A protein surface built from β-strands poses a chemical problem for a helical binder: it has to cover exposed aromatic and aliphatic side chains while leaving the hydroxyls and charges among them with partners or with water. The target here was Elongation factor P-like protein, and the binder was a 63-residue minibinder.

Target sequence: MKASEMKKGSIVEYNNGTYQIRDIQRSSPQGRGGNVRFRFVMYSVPGGSKLEASFDADEMLTAVELLRREASFSYKDGEAFVFLDEEDYTLYTLEAEAIGDNAGYISEGLSGCYVQLIDASPVALQLPQHVVLEVVDTPPELKGGTATKRPKPAKLITGIEVMVPEYITTGERILVNTTTGAFGGRAS

Starting binder sequence: QLSPKERFKILHYQLMQEAKKAEKAEEEGDEEAAAESRARRRILEEQLEQARAELKEEKEEEQ

Backbone model:
């Protein structure tokens, strides 16, 4: 695939690494007759290391396809998380590296995720905006009108901590925003 | 008689329960229980793959 045909979001194999293009800068050389050049700002997958490289417009690059599959959480296998493809029932094993900071949001019953694959290999997980998590420990509610507005820490079943309103009690299920890590309401 | 899809769902549920047992046994330090549970999980994984293969063949024949 020619460098001129690449777009933001394209995945390329380059120098024994896999990179996703985040920015493309097109330039023409001074004077007539020079080749148009493309400068890519791209990040390794996985890992996220930045690489900048320039190519002639007609230079051939190896492109790879990124696929997204809707999946639900199945079980943990050591430090890995296994997800079930909702369409074809493939089980994807995502290692701790591919899961990253998402680990604290994954518990029994989680659905609405997407597994990202490169060359049929799962490389990343996309969580839904909110997840349901059980509170396993939080201080008891303080009685009194003025104290009811102070947030308190709640330890969740996955080991992460979220600040919650005073009325939340141990054993409740709550919504947690997976982007901010913030309390999102009670889960009925 | 169970359909391939129904059999897959039952085996998948059993696999999830067995994985929970193995994790709990490991956290409690009961290595014998953990090893037994891991062995049962591997058997379920094989049966589950067979059920998935049958389900895939069923879809291809319907096309």
């Amino acid at each position: 695939m020619k460098a001129s045909e690449m777009k933001k979001g394209s995945i390329v194999e380059y120098n024994n690494g896999t990179y996703q293009i985040r920015d493309i800068q097109r330039s023409s050389p001074q004077g007539r007759g020079g080749n148009v050049r493309f400068r890519f700002v791209m990040y390794s997958v996985p890992g996220g290391s930045k690489l900048e490289a320039s190519f002639d417009a007609d230079e051939m690059l190896t492109a790879v396809e990124l696929l997204r599959r809707e999946a639900s959480f199945s079980y943990k296998d050591g430090e890995a998380f296994v997800f079930l493809d909702e369409e074809d029932y493939t089980l994807y094993t995502l290692e701790a590296e591919a899961i990253g900071d998402n680990a604290g949001y994954i518990s029994e019953g989680l659905s609405g995720c997407y597994v990202q694959l490169i060359d049929a290999s799962p490389v990343a997980l996309q969580l839904p905006q909110h997840v349901v998590l059980e509170v396993v420990d939080t201080p008891p509610e303080l009685k009194g009108g003025t104290a009811t507005k102070r947030p308190k820490p709640a330890k969740l079943i996955t080991g992460i901590e979220v600040m919650v309103p005073e009325y939340i009690t141990t054993g409740e299920r709550i919504l947690v925003n997976t982007t901010t890590g913030a309390f999102g309401g009670r889960a009925s | 008689q169970l359909s391939p899809k129904e059999r897959f769902k039952i085996l998948h549920y059993q696999l999830m329960q067995e994985a929970k047992k193995a994790e709990k046994a490991e956290e409690e330090g009961d290595e014998e229980a953990a090893a037994e549970s891991r062995a049962r999980r591997r058997i379920l994984e094989e049966q589950l793959e067979q059920a998935r293969a049958e389900l895939k063949e069923e879809k291809e024949e319907e096309q």

The site comprised target strand residues F73 to D77, L84 and Y89 to L91, with E87, D88 and E108 in loops. The binder faced it with helix 1, contributing positions 5 to 23, and helix 2, contributing positions 41 to 59. All structures and binding outcomes below were computed, not measured. Each variant was made from, and compared with, the best design so far, called the parent. Edits always refer to binder residues.

## Variant 1: L15E+A19L

L15E+A19L ranked far lower than the starting design. Both original helix 1 residues lay against target Y75, but the variant could not be placed reliably on the target. A carboxylate beside that ring may have been costly to strip of water, or the larger leucine may have crowded it.

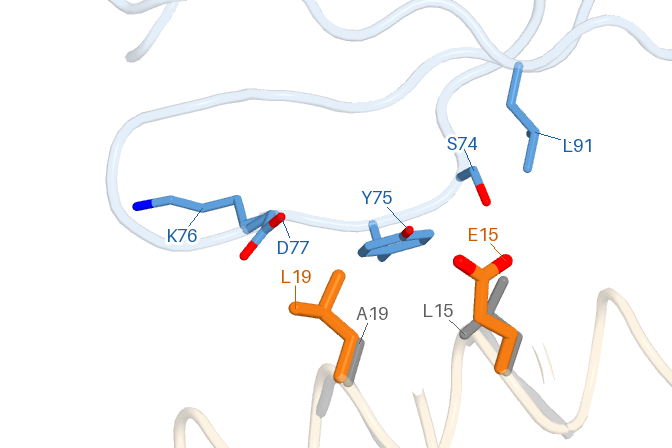
L15E+A19L laid onto the parent's pose near target Y75, D77 and L91, with old side chains gray, new ones orange and target residues blue. In every panel, a dashed line is a polar contact in that particular model; the description keeps to bonds found in a majority of the models.

## Variant 2: K5L+L55I

K5L+L55I was a better predicted binder and became the parent. On helix 1, K5 had only grazed target Y89, whereas leucine settled against it. On helix 2, isoleucine kept the contact that L55 had made with the same tyrosine. Fuller nonpolar cover of the ring was a plausible cause, although neither edit was tested alone.

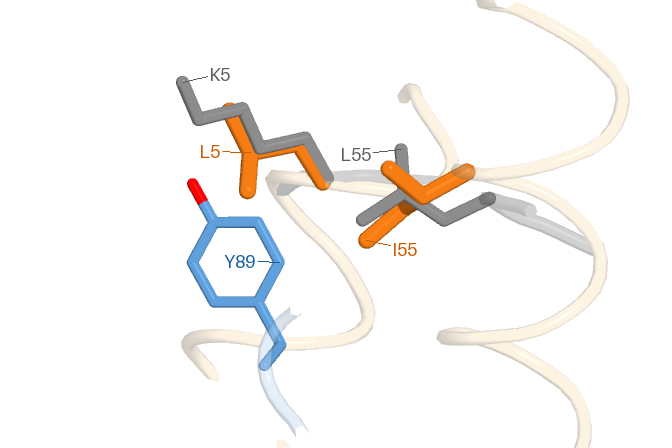
K5L+L55I beside target Y89.

## Variant 3: F8Y+R41Y

F8Y+R41Y was predicted to impair binding severely. In the parent, F8 rested on target L84 and Y89, and R41 formed a salt bridge with target D77. The variant gave no trustworthy complex. It had added a hydroxyl at a greasy contact and removed a complementary charge, and either could have been responsible.

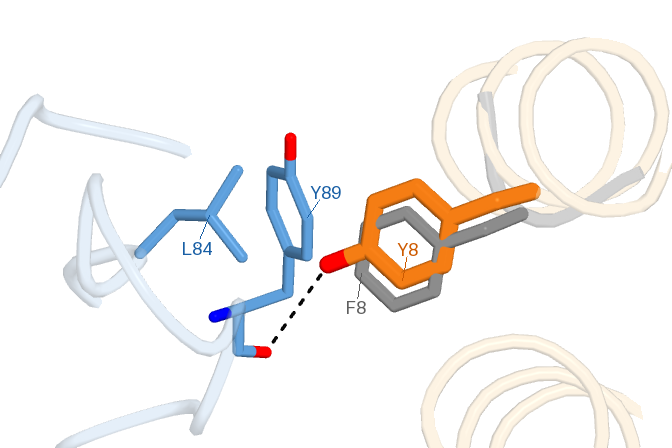
F8Y with target L84 and Y89.

## Variant 4: E45R+L48F

With E45R+L48F, the ranking was essentially unchanged, and the parent was kept. Position 45 gave up its hydrogen bond to target Y75 and leaned on target L91 instead. Phenylalanine preserved the contact of L48 with L91, and binder R52 gained packing against target T90. This stretch of helix 2 apparently had room for larger side chains.

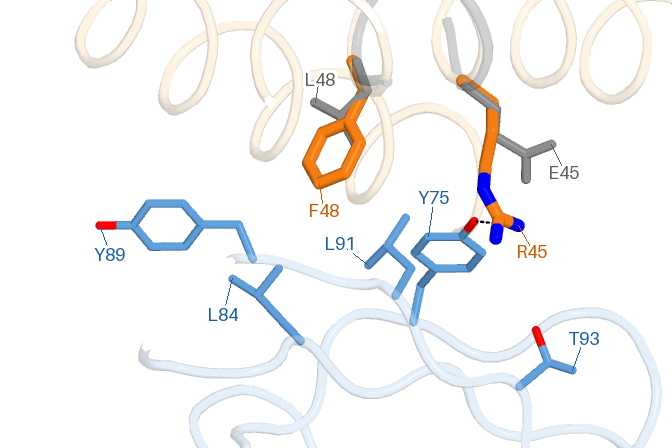
E45R+L48F among target Y75, L84, Y89 and L91.

## Variant 5: E45D+L48H

E45D+L48H made a much poorer predicted binder. The shorter aspartate scarcely reached target Y75, and binder L15 lost its contact with that ring. H48 still met target L91, and R52 again gained contact with target T90. Since variant 4 had tolerated losing the hydrogen bond from position 45, likelier causes were the disturbed packing on Y75 or a polar imidazole against leucine.

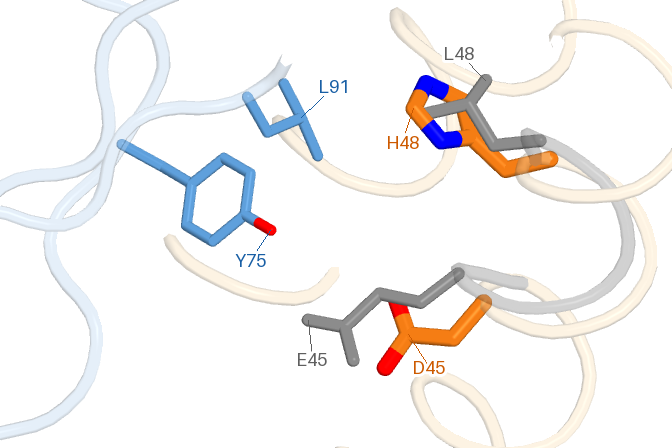
E45D+L48H near target Y75 and L91.

## Variant 6: H12L+R41K

H12L+R41K ranked below the parent. H12 had hydrogen-bonded to target S74 while touching target L84; leucine, which cannot make that bond, contacted target L91 instead. Lysine retained the salt bridge to target D77. Elsewhere, binder M16 left S74, and binder E45 lost its bond to target Y75 and sat near the like charge of D77. The histidine may have helped hold this region in register.

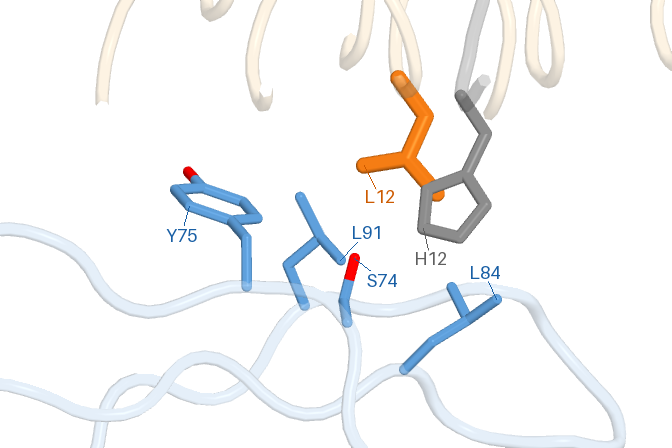
H12L with target S74, Y75, L84 and L91.

## Variant 7: F8W+E23L

F8W+E23L was predicted to destabilize the complex. Tryptophan touched target L84 and Y89 just as phenylalanine had. E23 had been in marginal contact with target K76, and leucine found no lasting partner. These contacts did not clearly explain the loss, though an awkward fit of the indole or the removal of a weak charge attraction was possible.

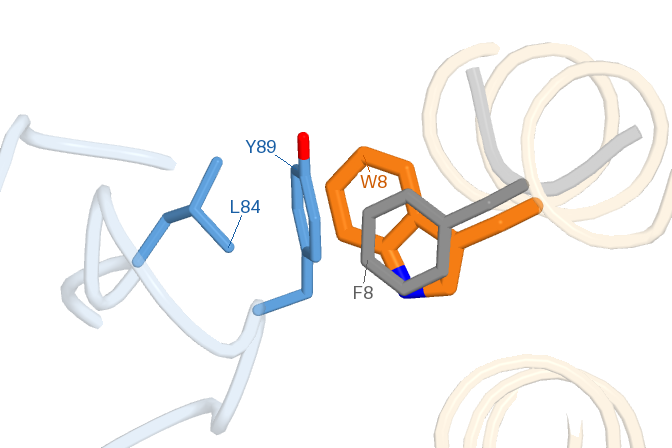
F8W beside target L84 and Y89.

## Variant 8: R52H+K59R

R52H+K59R fell far below the parent in rank. R52 had lain along target Y89 and hydrogen-bonded to T90. Histidine touched both but bonded to the backbone of target D88, while R59 turned a faint contact with target E87 into a backbone hydrogen bond. The binder also shifted, and its I55 came away from Y89. The new polar contacts apparently did not make up for the altered seating.

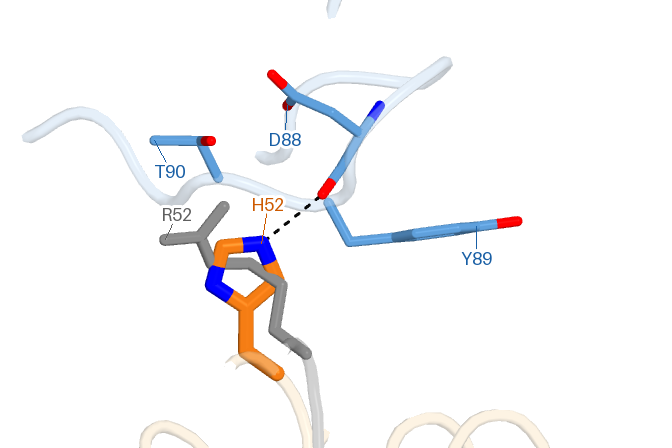
R52H with target D88, Y89 and T90.

## Variant 9: L5I+M16F

For L5I+M16F, predicted binding was greatly impaired. Isoleucine stayed on target Y89, as leucine had. M16 had rested on target S74, but phenylalanine lay against target E108, and the salt bridge from binder K20 to E108 disappeared. A bulky ring displacing a charged partner was a reasonable explanation, though the branched isoleucine could also have contributed.

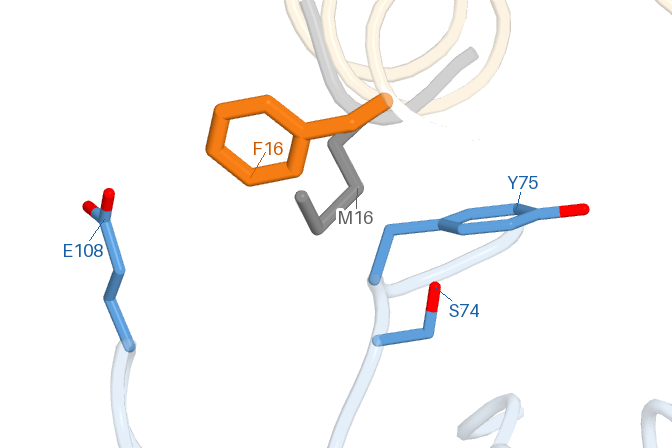
M16F near target S74, Y75 and E108.

## Variant 10: H12K+L15M

H12K+L15M was a far poorer predicted binder, with no dependable placement on the target. The edits replaced the histidine that bridged target S74 and L84 and the leucine that covered target Y75. Both new side chains were long and flexible, and may have defined the fit less well.

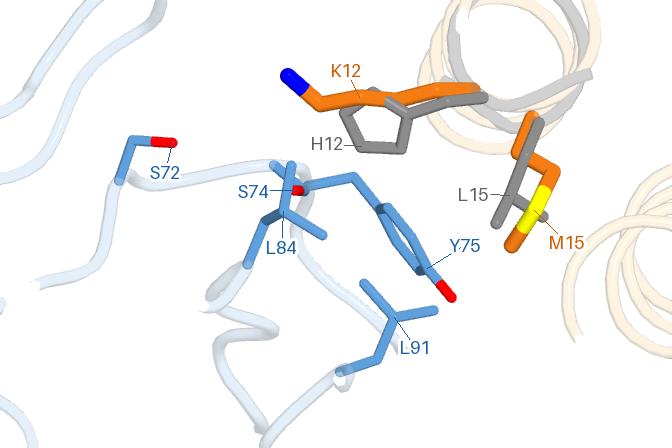
H12K+L15M with target S74, Y75, L84 and L91.

## Variant 11: H12V+A19V

H12V+A19V was predicted to destabilize the complex strongly. V12 only brushed target S74, with no hydrogen bond, while V19 extended alanine's contact with target Y75 to D77. Binder E23 gained a bond to the target's G78 backbone, and R52 gained packing on T90. However, binder M16, K20 and E45 lost their interactions with S74, E108 and Y75, respectively. Local substitutions thus seemed to have rearranged much of the interface.

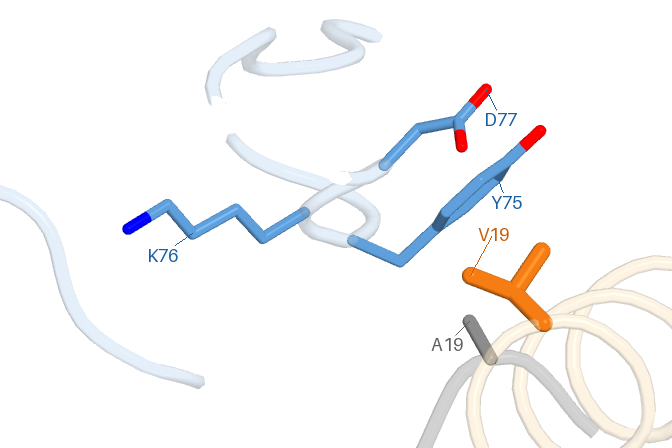
A19V beside target Y75, K76 and D77.

## Variant 12: L15D+M16V

L15D+M16V ranked much lower than the parent. The original side chains had covered target Y75 and S74, and without them no credible binding arrangement emerged. Aspartate put a charge where leucine had met an aromatic ring, and valine shortened the reach of position 16. Both also favor helices less than the residues they replaced.

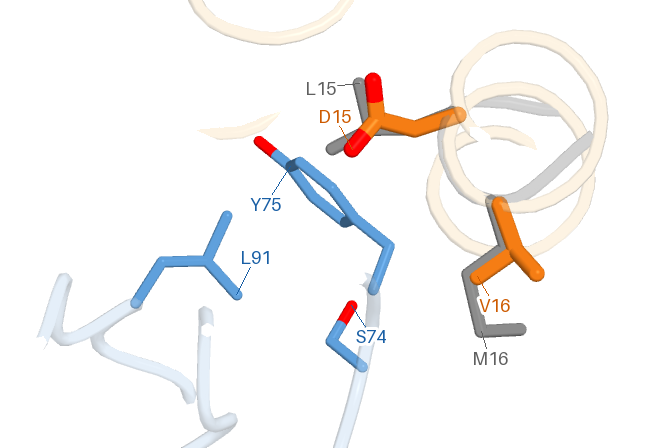
L15D+M16V laid onto the parent's pose near target S74, Y75 and L91.

## Variant 13: L5R+L15F

L5R+L15F was predicted to impair binding heavily. The leucines had sat against target Y89 and Y75, respectively, and the variant's position on the target was too uncertain to interpret. Phenylalanine kept position 15 nonpolar, so shape may have mattered there as well as polarity, but the charge introduced at position 5 clouded that inference.

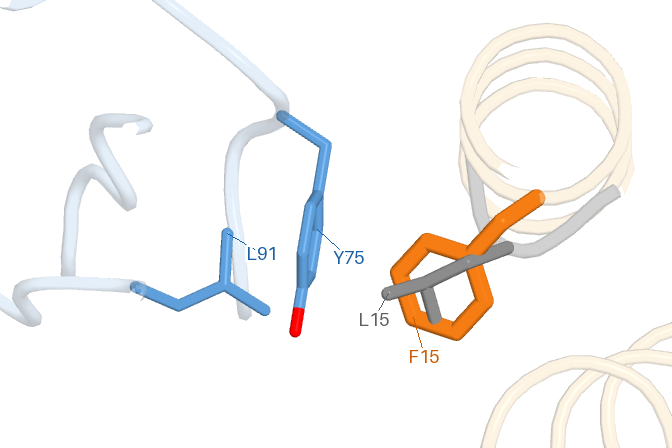
L15F with target Y75 and L91.

## Variant 14: H12F+R52Y

H12F+R52Y yielded a much poorer predicted binder and no reliable model of the complex. In the parent, H12 hydrogen-bonded to target S74 and R52 to target T90. Phenylalanine offered a ring without histidine's polar nitrogens, and tyrosine lacked arginine's flexibility and charge, so both anchoring points may have suffered.

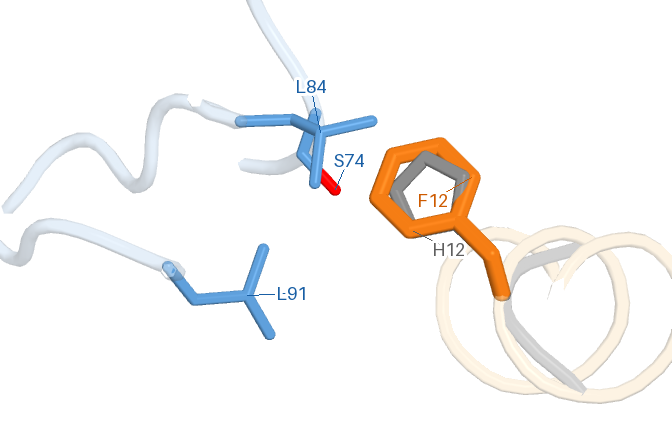
H12F laid onto the parent's pose near target S74, L84 and L91.

## Variant 15: A19Y+E23Q

A19Y+E23Q ranked about level with the parent and was not carried forward. Tyrosine reached target D77 as well as Y75, while glutamine lost the slight contact of E23 with target K76. Binder R41 lost its salt bridge to D77, and the hydrogen bonds from E45 to Y75 and R52 to T90 also went. The added packing may have offset these losses; in any case, position 19 could accommodate a large residue.

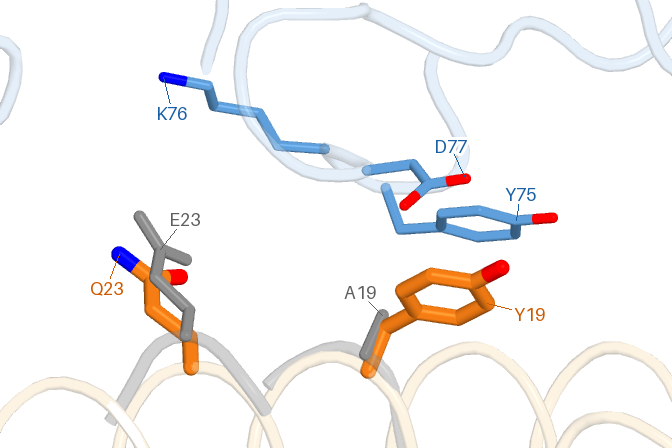
A19Y+E23Q beside target Y75, K76 and D77.

## Variant 16: M16Y+I55V

The M16Y+I55V complex was predicted to be greatly destabilized. Tyrosine abandoned methionine's contact with target S74 to lie against target E108 and hydrogen-bond to it. The smaller V55 still touched target Y89, but binder E45 lost its bond to target Y75. As in variant 9, a ring at position 16 met E108 instead of S74, suggesting that this was the less useful direction.

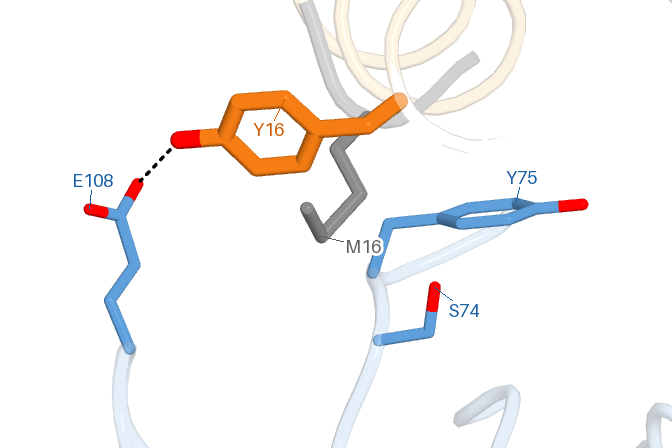
M16Y near target S74, Y75 and E108.

## Variant 17: H12T+L15Y

H12T+L15Y ranked far lower, and its docking was left unresolved. Threonine may have been too short to reproduce the contacts of H12 with target S74 and L84. Tyrosine brought extra bulk and a hydroxyl to the place where L15 had fitted against target Y75.

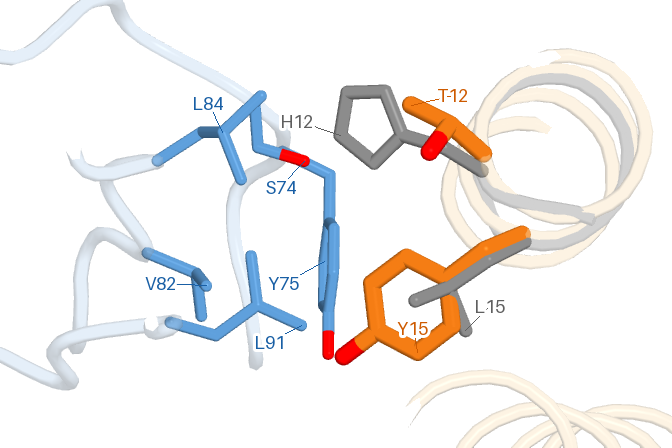
H12T+L15Y laid onto the parent's pose near target S74, Y75, L84 and L91.

## Variant 18: M16Q+E45L

M16Q+E45L was predicted to improve binding and became the parent. Where methionine had simply rested on target S74, glutamine hydrogen-bonded to its backbone. Leucine gave up the bond from E45 to target Y75 and only lightly touched Y75 and L91. Glutamine probably suited the site by adding an amide at about methionine's length, and removing an acid near target D77 may also have helped. The two effects were not separated.

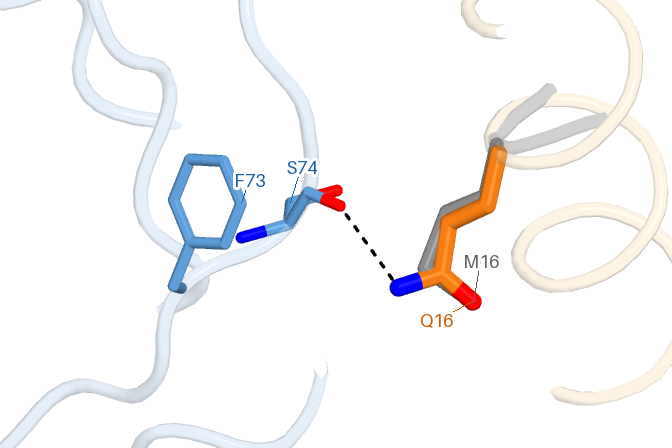
M16Q with target F73 and S74.

## What the target wants from a binder

The best design was variant 18, carrying K5L+M16Q+E45L+L55I. It ranked higher than the start, and its interface was predicted with confidence.

Final binder sequence: QLSPLERFKILHYQLQQEAKKAEKAEEEGDEEAAAESRARRRILLEQLEQARAEIKEEKEEEQ

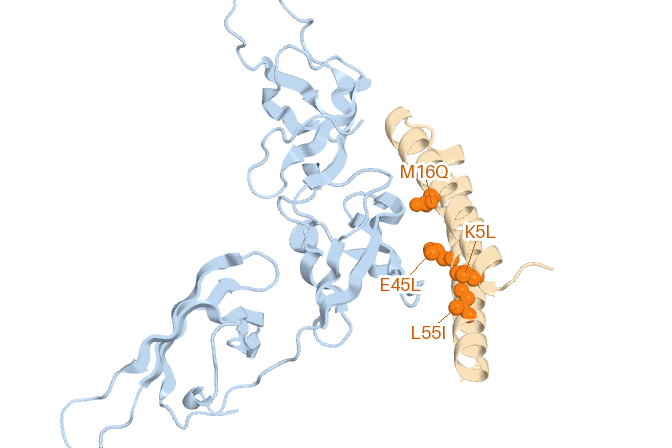
The whole final complex, with the target pale blue, the binder pale orange and the side chains that differ from the start shown as orange spheres.

The predictions favored close, largely nonpolar cover of two target tyrosines. Y89 was covered by binder L5, F8, I55 and R52, with F8 also reaching target L84. Y75 was covered by binder L15, A19 and R41. Target S74 was best served by polar side chains of suitable reach, histidine at binder position 12 and glutamine at 16. Around the edge, binder K20 and R41 paired with target E108 and D77, and K59 bonded to the backbone of E87. Positions 19, 45 and 48 accepted larger residues in some combinations, and 45 did not need to be acidic.

Because edits always came in pairs, the evidence on single positions remained indirect. Still, every variant that replaced F8, H12, L15 or R52 ranked lower, as did those with a ring or valine at 16 and the one pairing aspartate at 45 with histidine at 48. The predictions favored avoiding those changes, and did not reward new hydrogen bonds when they came with lost packing on Y89 or S74.